The surface that this nanobody covered, on an anti-sigma factor antagonist from a Spirochaetota bacterium, was a largely nonpolar patch made of helices and an adjoining loop, with polar and charged side chains around its rim. The structures and binding outcomes described here were all predicted by computer, not measured.

Target sequence: MFIETTKLDSILVITPHEDIIRENSEDLERAIFTNINKSTTDVILDCKHVQYINSFSLGTLVKIHQKLEENSRKLHFLNVAPSIKTLFKITRVLDYFSLIDSIDNVKNKK

Starting nanobody: EVQLVESGGGVVQPGGSLRLSCVASRIDVGSTIMAWYRQTPGNQRDWLATIITLGFTFYADSVKGRFTVSRDNAKNTVYLQMNSLRPEDTALYYCRDGGRDYWGQGTLVTVSS

Computed backbone of the complex, before any changes:
Amino acid sequence: MFIETTKLDSILVITPHEDIIRENSEDLERAIFTNINKSTTDVILDCKHVQYINSFSLGTLVKIHQKLEENSRKLHFLNVAPSIKTLFKITRVLDYFSLIDSIDNVKNKK
Amino acid sequence: EVQLVESGGGVVQPGGSLRLSCVASRIDVGSTIMAWYRQTPGNQRDWLATIITLGFTFYADSVKGRFTVSRDNAKNTVYLQMNSLRPEDTALYYCRDGGRDYWGQGTLVTVSS
Repeated sequence: MFIETTKLDSILVITPHEDIIRENSEDLERAIFTNINKSTTDVILDCKHVQYINSFSLGTLVKIHQKLEENSRKLHFLNVAPSIKTLFKITRVLDYFSLIDSIDNVKNKK
Repeated sequence: EVQLVESGGGVVQPGGSLRLSCVASRIDVGSTIMAWYRQTPGNQRDWLATIITLGFTFYADSVKGRFTVSRDNAKNTVYLQMNSLRPEDTALYYCRDGGRDYWGQGTLVTVSS
């Protein structure tokens, strides 16, 4: 799975270039946690290239969220496609996840 | 075709417990999103609980702490354990495959005073 990483002060931006499915969900988790350091407070998953997330990978995203929260970090979703927002709403995880419209929403809260 | 069969409903006194079962066919409950809803006459179905992959669960505030959703993948079955039942929990209870929008026929729970 091709994943771009960008660090903006305490913010880690992760940009996958594929849909998030069972076969690559562990690669995404590994990319996030290998790029976190002690100064990282927020992780942004930039979904601009993601059109589909399957039901299995939703469990992995919840796992990532919980592991980040255990260490006082937050996960945010950027550029989420309408079909994925519908999946989050139907499964009732929409209120659980932080969806943002821009990186500035995270910067301004610091 | 997908079938969901709920069972375990019945009549129980306030404060009692029931365990509902939802047996699925032609889907793998461990690989999809399963949910419980309930409905009273003249009202829309109310969401109660969801179980997703890896065993994560989510609950409506009205049942949090009293109801527990779980599954047994070997039996292809989803459960709803209902404790501390109240008269307002009287309803027809449905399981749903949220991934494919399939519903069962429901099982009736009556909590009588």

Numbering runs sequentially along each chain, without an antibody scheme. At the start, the binder's CDR2 (Ile52, Thr53, Leu54, Phe56 and Phe58) lay along the target helix from Ser55 to Gln66, with Phe58 also reaching target Val93 and Tyr96. Ile33 in CDR1 touched target Ser55, Leu58 and Thr91, and framework Trp47 rested on target Arg92. A script made each candidate by mutating the incumbent, the best design so far. Mutations always refer to the binder.

The first candidate, with tryptophan in place of Phe56, leucine in place of Phe58 and asparagine in place of Gly98, ranked worse. The two CDR2 rings had shared target Val62, while Gly98 in CDR3 only grazed target Ile90. Resizing both rings may have spoiled their fit, but the model could not place the candidate reliably.

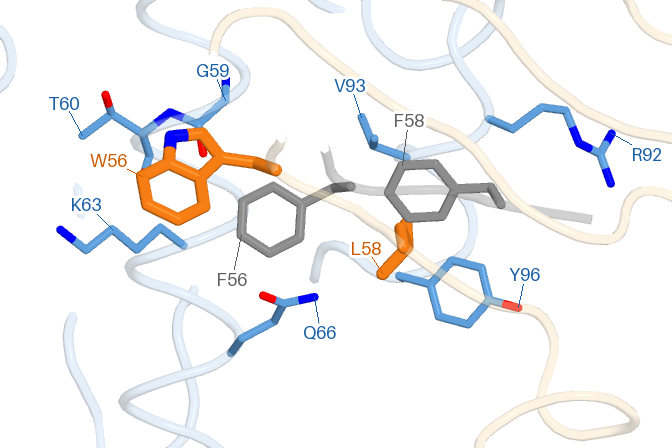
Tryptophan in place of Phe56 and leucine in place of Phe58 near target Lys63, Gln66 and Tyr96, with old side chains gray, new ones orange and target residues blue. The close-ups each come from a single predicted structure, whose polar contacts are dashed; only those that persist from model to model count as bonds in the text.

Leucine in place of Phe56 and tyrosine in place of Phe58 gave weaker predicted binding. Leucine offered less surface to target Lys63 and Gln66, and tyrosine added a hydroxyl to a ring lying in nonpolar surroundings. Without a dependable pose, either explanation remained conjecture.

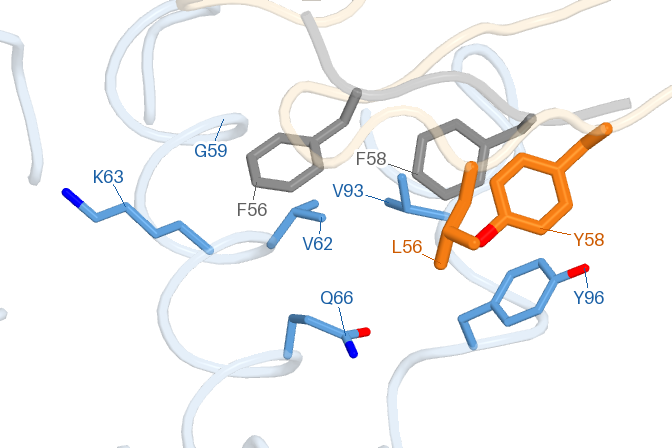
Leucine in place of Phe56 and tyrosine in place of Phe58, beside target Val62, Gln66 and Tyr96.

With phenylalanine in place of Ile33 and serine in place of Thr53, the next candidate ranked better and became the incumbent. The ring left target Ser55 and Leu58 for Leu87 and Ile90, keeping Thr91, which plausibly buried more nonpolar surface. Serine retained threonine's hydrogen bonds to the backbone of target Phe56 and Gly59 but lost the one to Ser55.

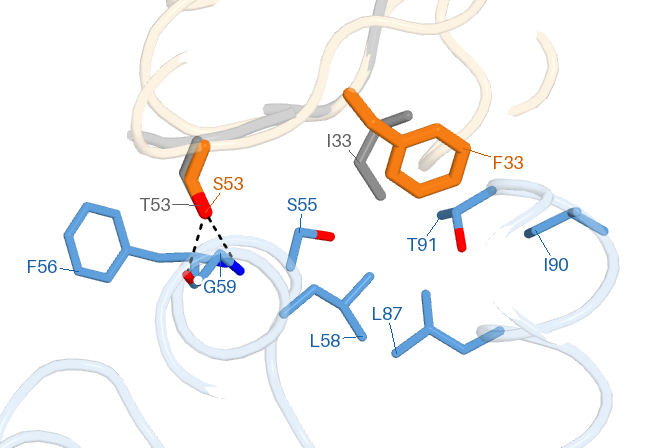
Phenylalanine in place of Ile33 and serine in place of Thr53, with target Phe56, Gly59, Leu87 and Ile90.

A candidate carrying isoleucine in place of Phe33, proline in place of Ser53 and leucine in place of Phe56 was expected to be a much weaker binder. It gave up two interface rings and the hydroxyl that had bonded to the target backbone. No clear binding mode emerged to separate those losses.

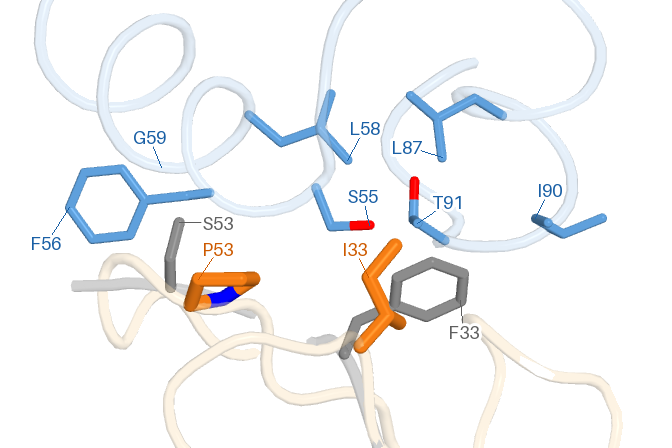
Isoleucine in place of Phe33 and proline in place of Ser53, overlaid on the earlier pose near target Phe56, Leu87 and Ile90.

Proline in place of Ser53, glutamine in place of Leu54 and leucine in place of Gly98 together ranked better, and all were carried forward. Proline lost serine's hydrogen bonds but stayed against target Phe56. Where Leu54 had simply touched target Gly59, glutamine also reached Lys63 and hydrogen-bonded to Thr60 and the Phe56 backbone, perhaps compensating. Leu98 met target Thr91.

Elsewhere, binder Ser31 gained a backbone-to-backbone hydrogen bond with target Phe56, and binder Phe33 shifted from target Leu87 and Ile90 toward Leu58 and Gly59. So broad a rearrangement could not be credited to one mutation.

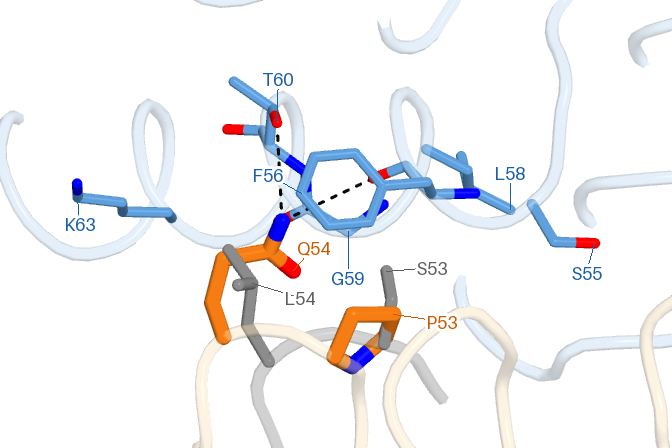
Proline in place of Ser53 and glutamine in place of Leu54, along target Phe56, Gly59, Thr60 and Lys63.

Valine in place of both Gly30 and Phe58 made predicted binding far weaker. Gly30 had only brushed target Phe56, whereas the ring had spanned target Val62 and Tyr96. Valine may have been too short for that span, or too restrictive for CDR1; the pose was too uncertain to tell.

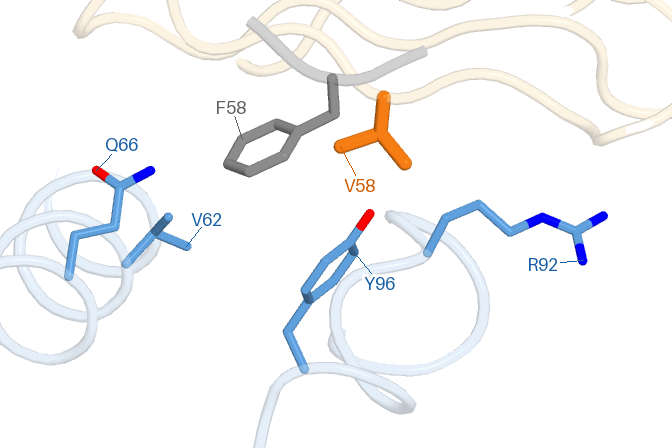
Valine in place of Phe58, near target Val62 and Tyr96.

Phenylalanine in place of Pro53, on its own, ranked far worse. Proline had sat against target Phe56, and the candidate found no convincing placement. Since threonine, serine and proline had all been accommodated here, the likely problem was bulk so close to the helix.

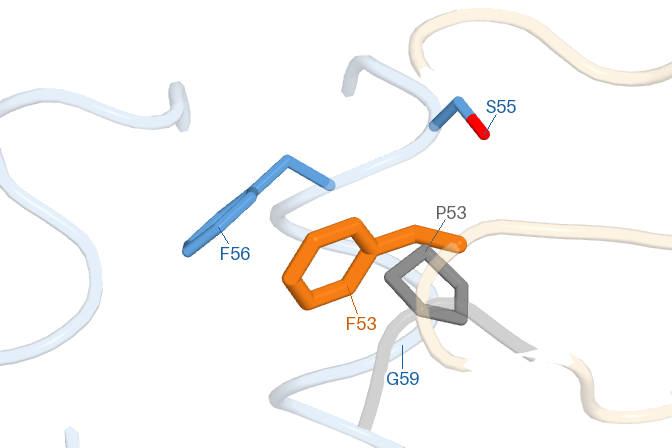
Phenylalanine in place of Pro53, beside target Ser55, Phe56 and Gly59.

The candidate with isoleucine in place of Phe33, tyrosine in place of Phe58 and serine in place of Leu98 also ranked far worse. Phe33 had by then bridged target Leu58, Gly59, Val62, Thr91 and Val93, with Leu98 also covering Thr91. Shrinking both probably stripped the nonpolar center, though no reliable complex was available to confirm it.

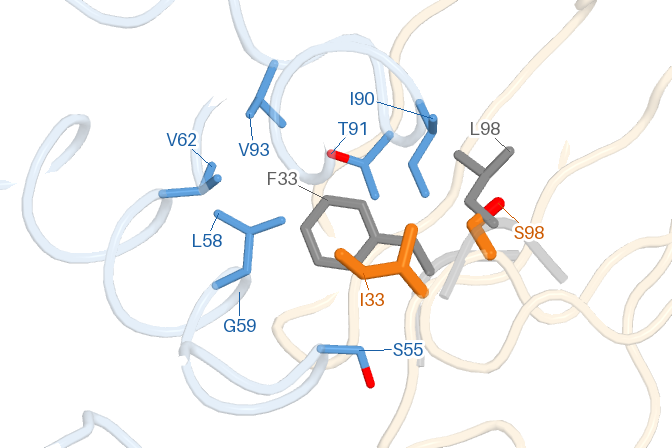
Isoleucine in place of Phe33 and serine in place of Leu98, with target Leu58, Val62, Thr91 and Val93.

Predicted binding was much weaker with tryptophan in place of Ile52 and isoleucine in place of Pro53. The original pair had lain against target Phe56, Gly59 and Val62. Glycine lets a partner approach a helix closely, so larger side chains may have held CDR2 away, but the model settled on no pose.

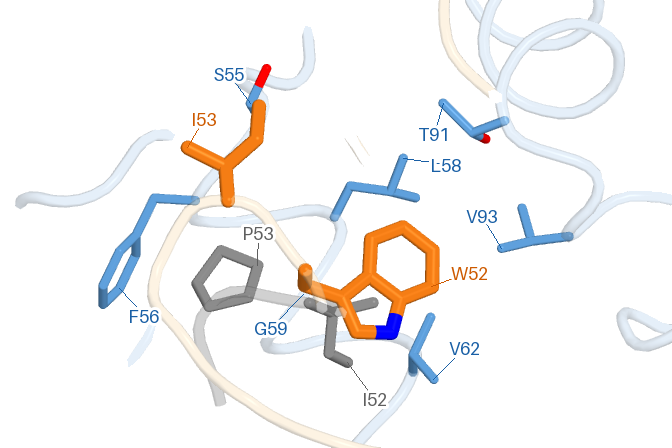
Tryptophan in place of Ile52 and isoleucine in place of Pro53, facing target Phe56, Gly59 and Val62.

Tyrosine in place of Leu98 with arginine in place of Gly99 ranked far worse. Leu98 had rested on target Thr91, and Gly99 had scarcely reached target Ser55. A large ring and a long, charged chain may have overfilled this corner, although their positions could not be established.

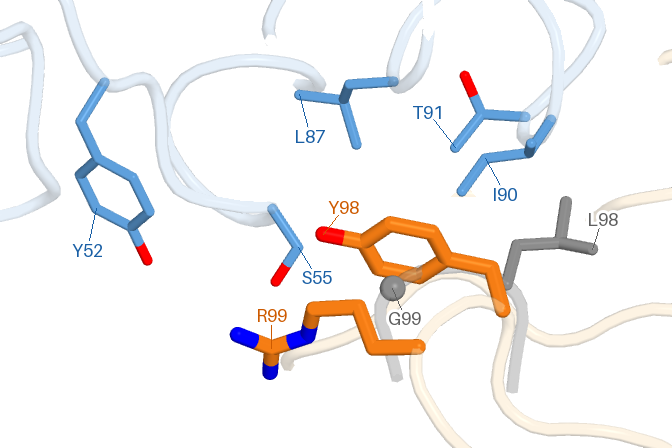
Tyrosine in place of Leu98 and arginine in place of Gly99, near target Ser55, Leu87, Ile90 and Thr91.

Putting isoleucine in place of Phe33 and leucine in place of Gln54 produced a candidate expected to bind more weakly. Isoleucine touched target Ser55, Leu58 and Thr91 but missed the ring's contacts with Gly59, Val62 and Val93. Leucine still lay along the helix, without glutamine's hydrogen bonds. Binder Ser31 traded its backbone bond with target Phe56 for a hydrogen bond to Arg22. These losses apparently outweighed some new CDR2 packing.

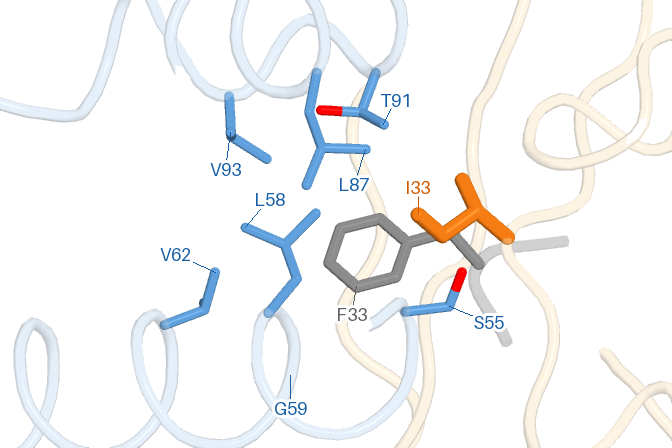
Isoleucine in place of Phe33, among target Leu58, Val62, Thr91 and Val93.

Alanine in place of Gly30, aspartate in place of Pro53 and asparagine in place of Phe58 ranked far worse. The last two put polar groups where nonpolar rings had met target Phe56, Val62 and Tyr96. Shedding water from such groups is costly, a plausible cause in the absence of a trustworthy structure.

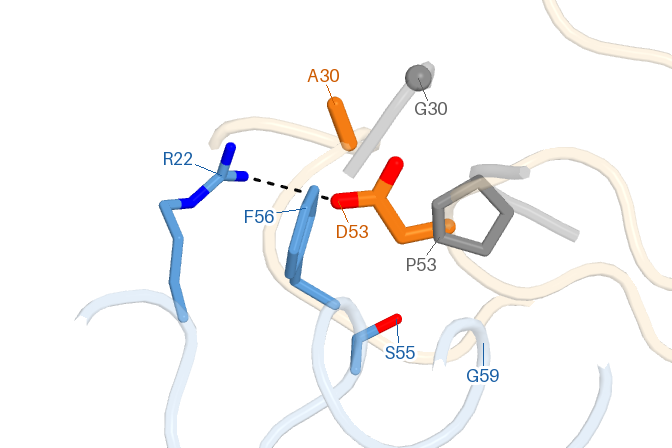
Alanine in place of Gly30 and aspartate in place of Pro53, near target Arg22 and Phe56.

Valine in place of Gly99 gave far stronger predicted binding and became part of the incumbent. Glycine had hardly touched target Ser55; valine packed against both Ser55 and Leu87, and the backbone of binder Ser31 gained a hydrogen bond to Ser55. This lone mutation seemed to fill a gap suited to a compact nonpolar group.

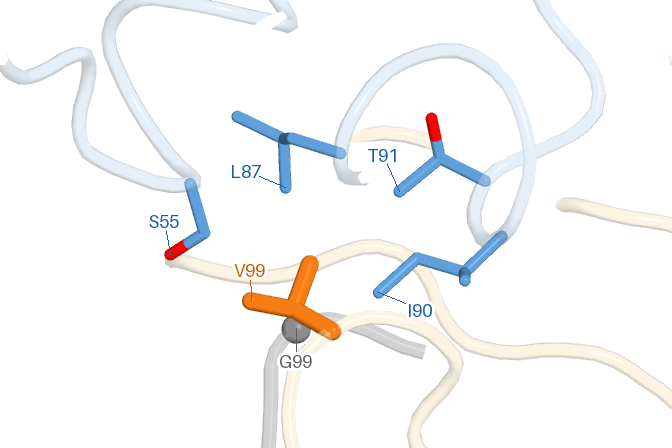
Valine in place of Gly99, with target Ser55 and Leu87.

Next came glutamate in place of Asp28, leucine in place of Phe33 and valine in place of Ile52, which ranked far worse. Glutamate lost aspartate's marginal contact with target Arg22. Both smaller side chains withdrew from target Val62, and leucine also left Gly59 and Val93. The bond from binder Ser31 to target Phe56 and the contact of binder Val99 with target Leu87 disappeared, suggesting a wider loosening.

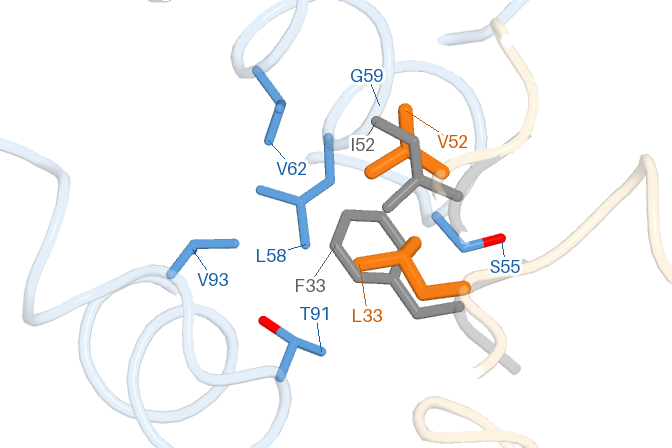
Leucine in place of Phe33 and valine in place of Ile52, opposite target Leu58, Gly59 and Val62.

With leucine in place of both Gly30 and Phe58, the design was expected to be a far weaker binder. Leu30 made no lasting contact, and the new Leu58 touched target Tyr96 instead of Val62. Binder Ser31, Phe33 and Val99 lost their links to target Phe56, Val93 and Leu87, respectively. Either mutation could have unseated the loops.

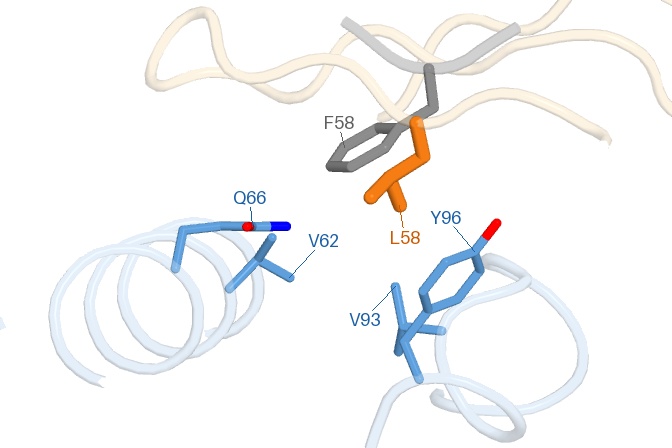
Leucine in place of Phe58, near target Val62, Val93 and Tyr96.

Threonine in place of both Ser31 and Ile52 ranked better, making a new incumbent. Thr31 preserved the backbone hydrogen bonds to target Ser55 and Phe56. Thr52 only skimmed target Gly59 and Val62, where isoleucine had packed, while binder Leu98 gained contact with target Arg92. These modest changes did not clearly explain the improvement.

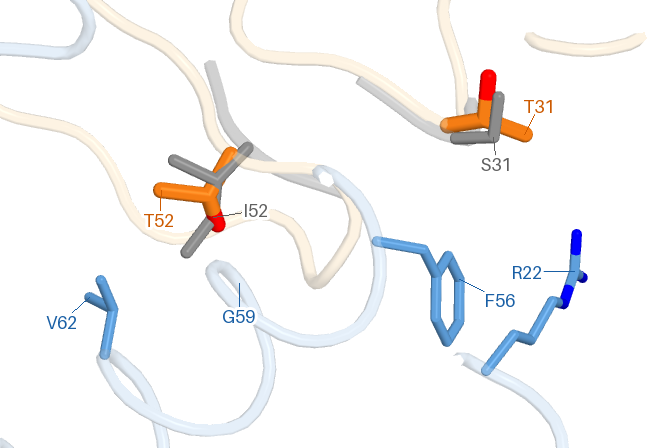
Threonine in place of Ser31 and Ile52, with target Phe56, Gly59 and Val62.

Isoleucine in place of Thr50 weakened predicted binding. It packed against target Arg92, which threonine had only grazed, but binder Leu98 lost its own contact with that arginine. The new contact appeared to displace a more useful one.

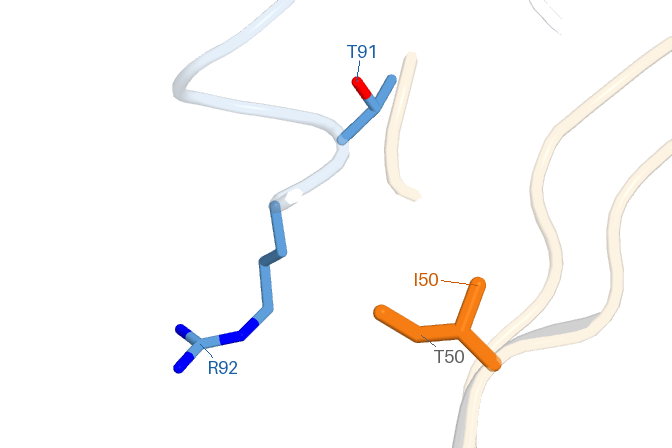
Isoleucine in place of Thr50, beside target Thr91 and Arg92.

Threonine in place of Leu98 ranked worse. Leucine had covered target Thr91 and Arg92, whereas the shorter, more polar threonine made only glancing contact with Ile90 and Thr91. Binder Phe58 picked up target Val93, apparently too little to replace leucine's reach.

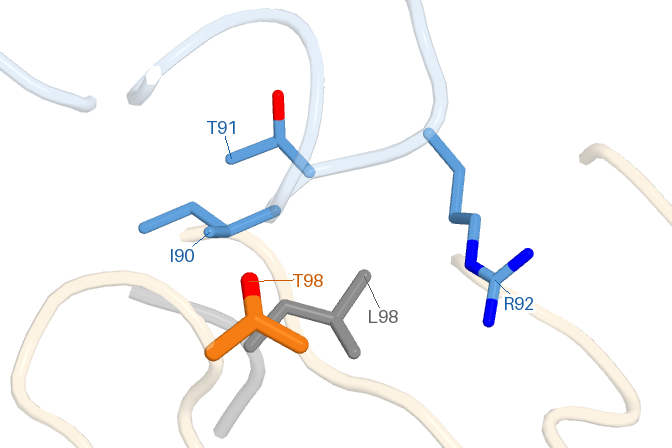
Threonine in place of Leu98, near target Ile90, Thr91 and Arg92.

Isoleucine in place of both Thr31 and Leu98, with tyrosine in place of Phe58, ranked far worse. Tyrosine added contacts with target Arg92 and Val93 and a hydrogen bond to the Thr91 backbone. However, Ile31 lost the backbone bonds to target Ser55 and Phe56, Ile98 missed Arg92, and binder Phe33 left target Val62 and Val93. The local gain seemed outweighed by losses across the interface.

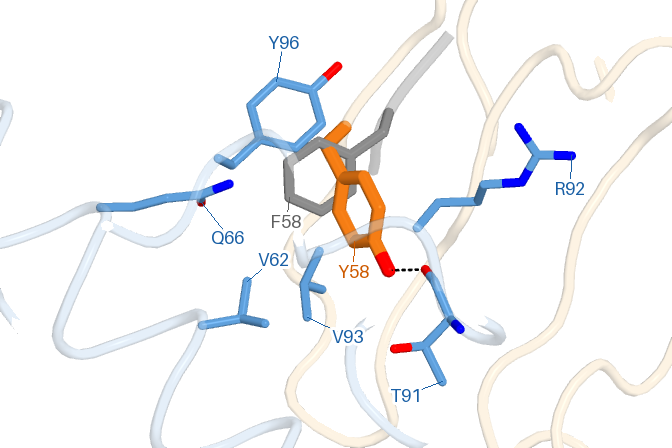
Tyrosine in place of Phe58, with target Val62, Thr91, Arg92 and Tyr96.

The best design overall was the incumbent carrying Thr31, Phe33, Thr52, Pro53, Gln54, Leu98 and Val99. It ranked far better than the start, and its interface was predicted with confidence.

Final nanobody: EVQLVESGGGVVQPGGSLRLSCVASRIDVGTTFMAWYRQTPGNQRDWLATITPQGFTFYADSVKGRFTVSRDNAKNTVYLQMNSLRPEDTALYYCRDLVRDYWGQGTLVTVSS

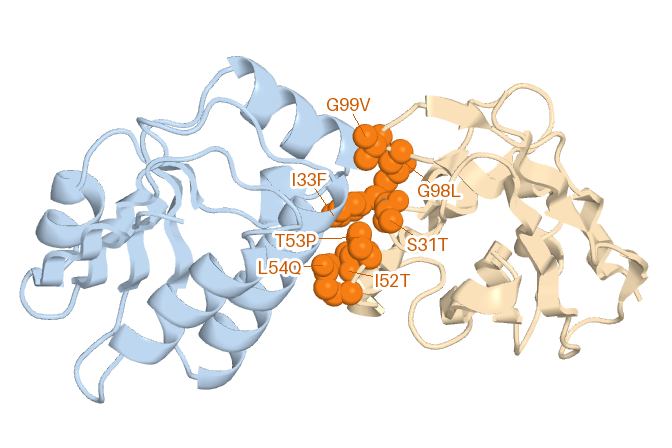
The final complex, with the target pale blue, the binder pale orange and side chains that differ from the start as orange spheres.

The predictions favored a nonpolar center with hydrogen bonds along one edge. The center was binder Phe33, spanning target Leu58, Gly59, Val62, Thr91 and Val93. Binder Phe56 lay on target Lys63 and Gln66, binder Phe58 on target Val62 and Tyr96, and binder Trp47 on target Arg92. Along the edge, the backbone of binder Thr31 bonded to target Ser55 and Phe56, and the amide-bearing Gln54 to target Phe56 and Thr60. Single mutations gave the clearest preferences: a compact residue at binder position 53 against target Phe56, leucine over threonine at 98 to reach target Thr91 and Arg92, and valine over glycine at 99 beside target Ser55.

The predictions disfavored a bulky ring at binder position 53 and isoleucine at 50. Every candidate that replaced binder Phe33, Phe56, Phe58 or Gly30 also ranked lower, as did those with large aromatics at 52 or 98 or arginine at 99, though these mutations were only tested in combination.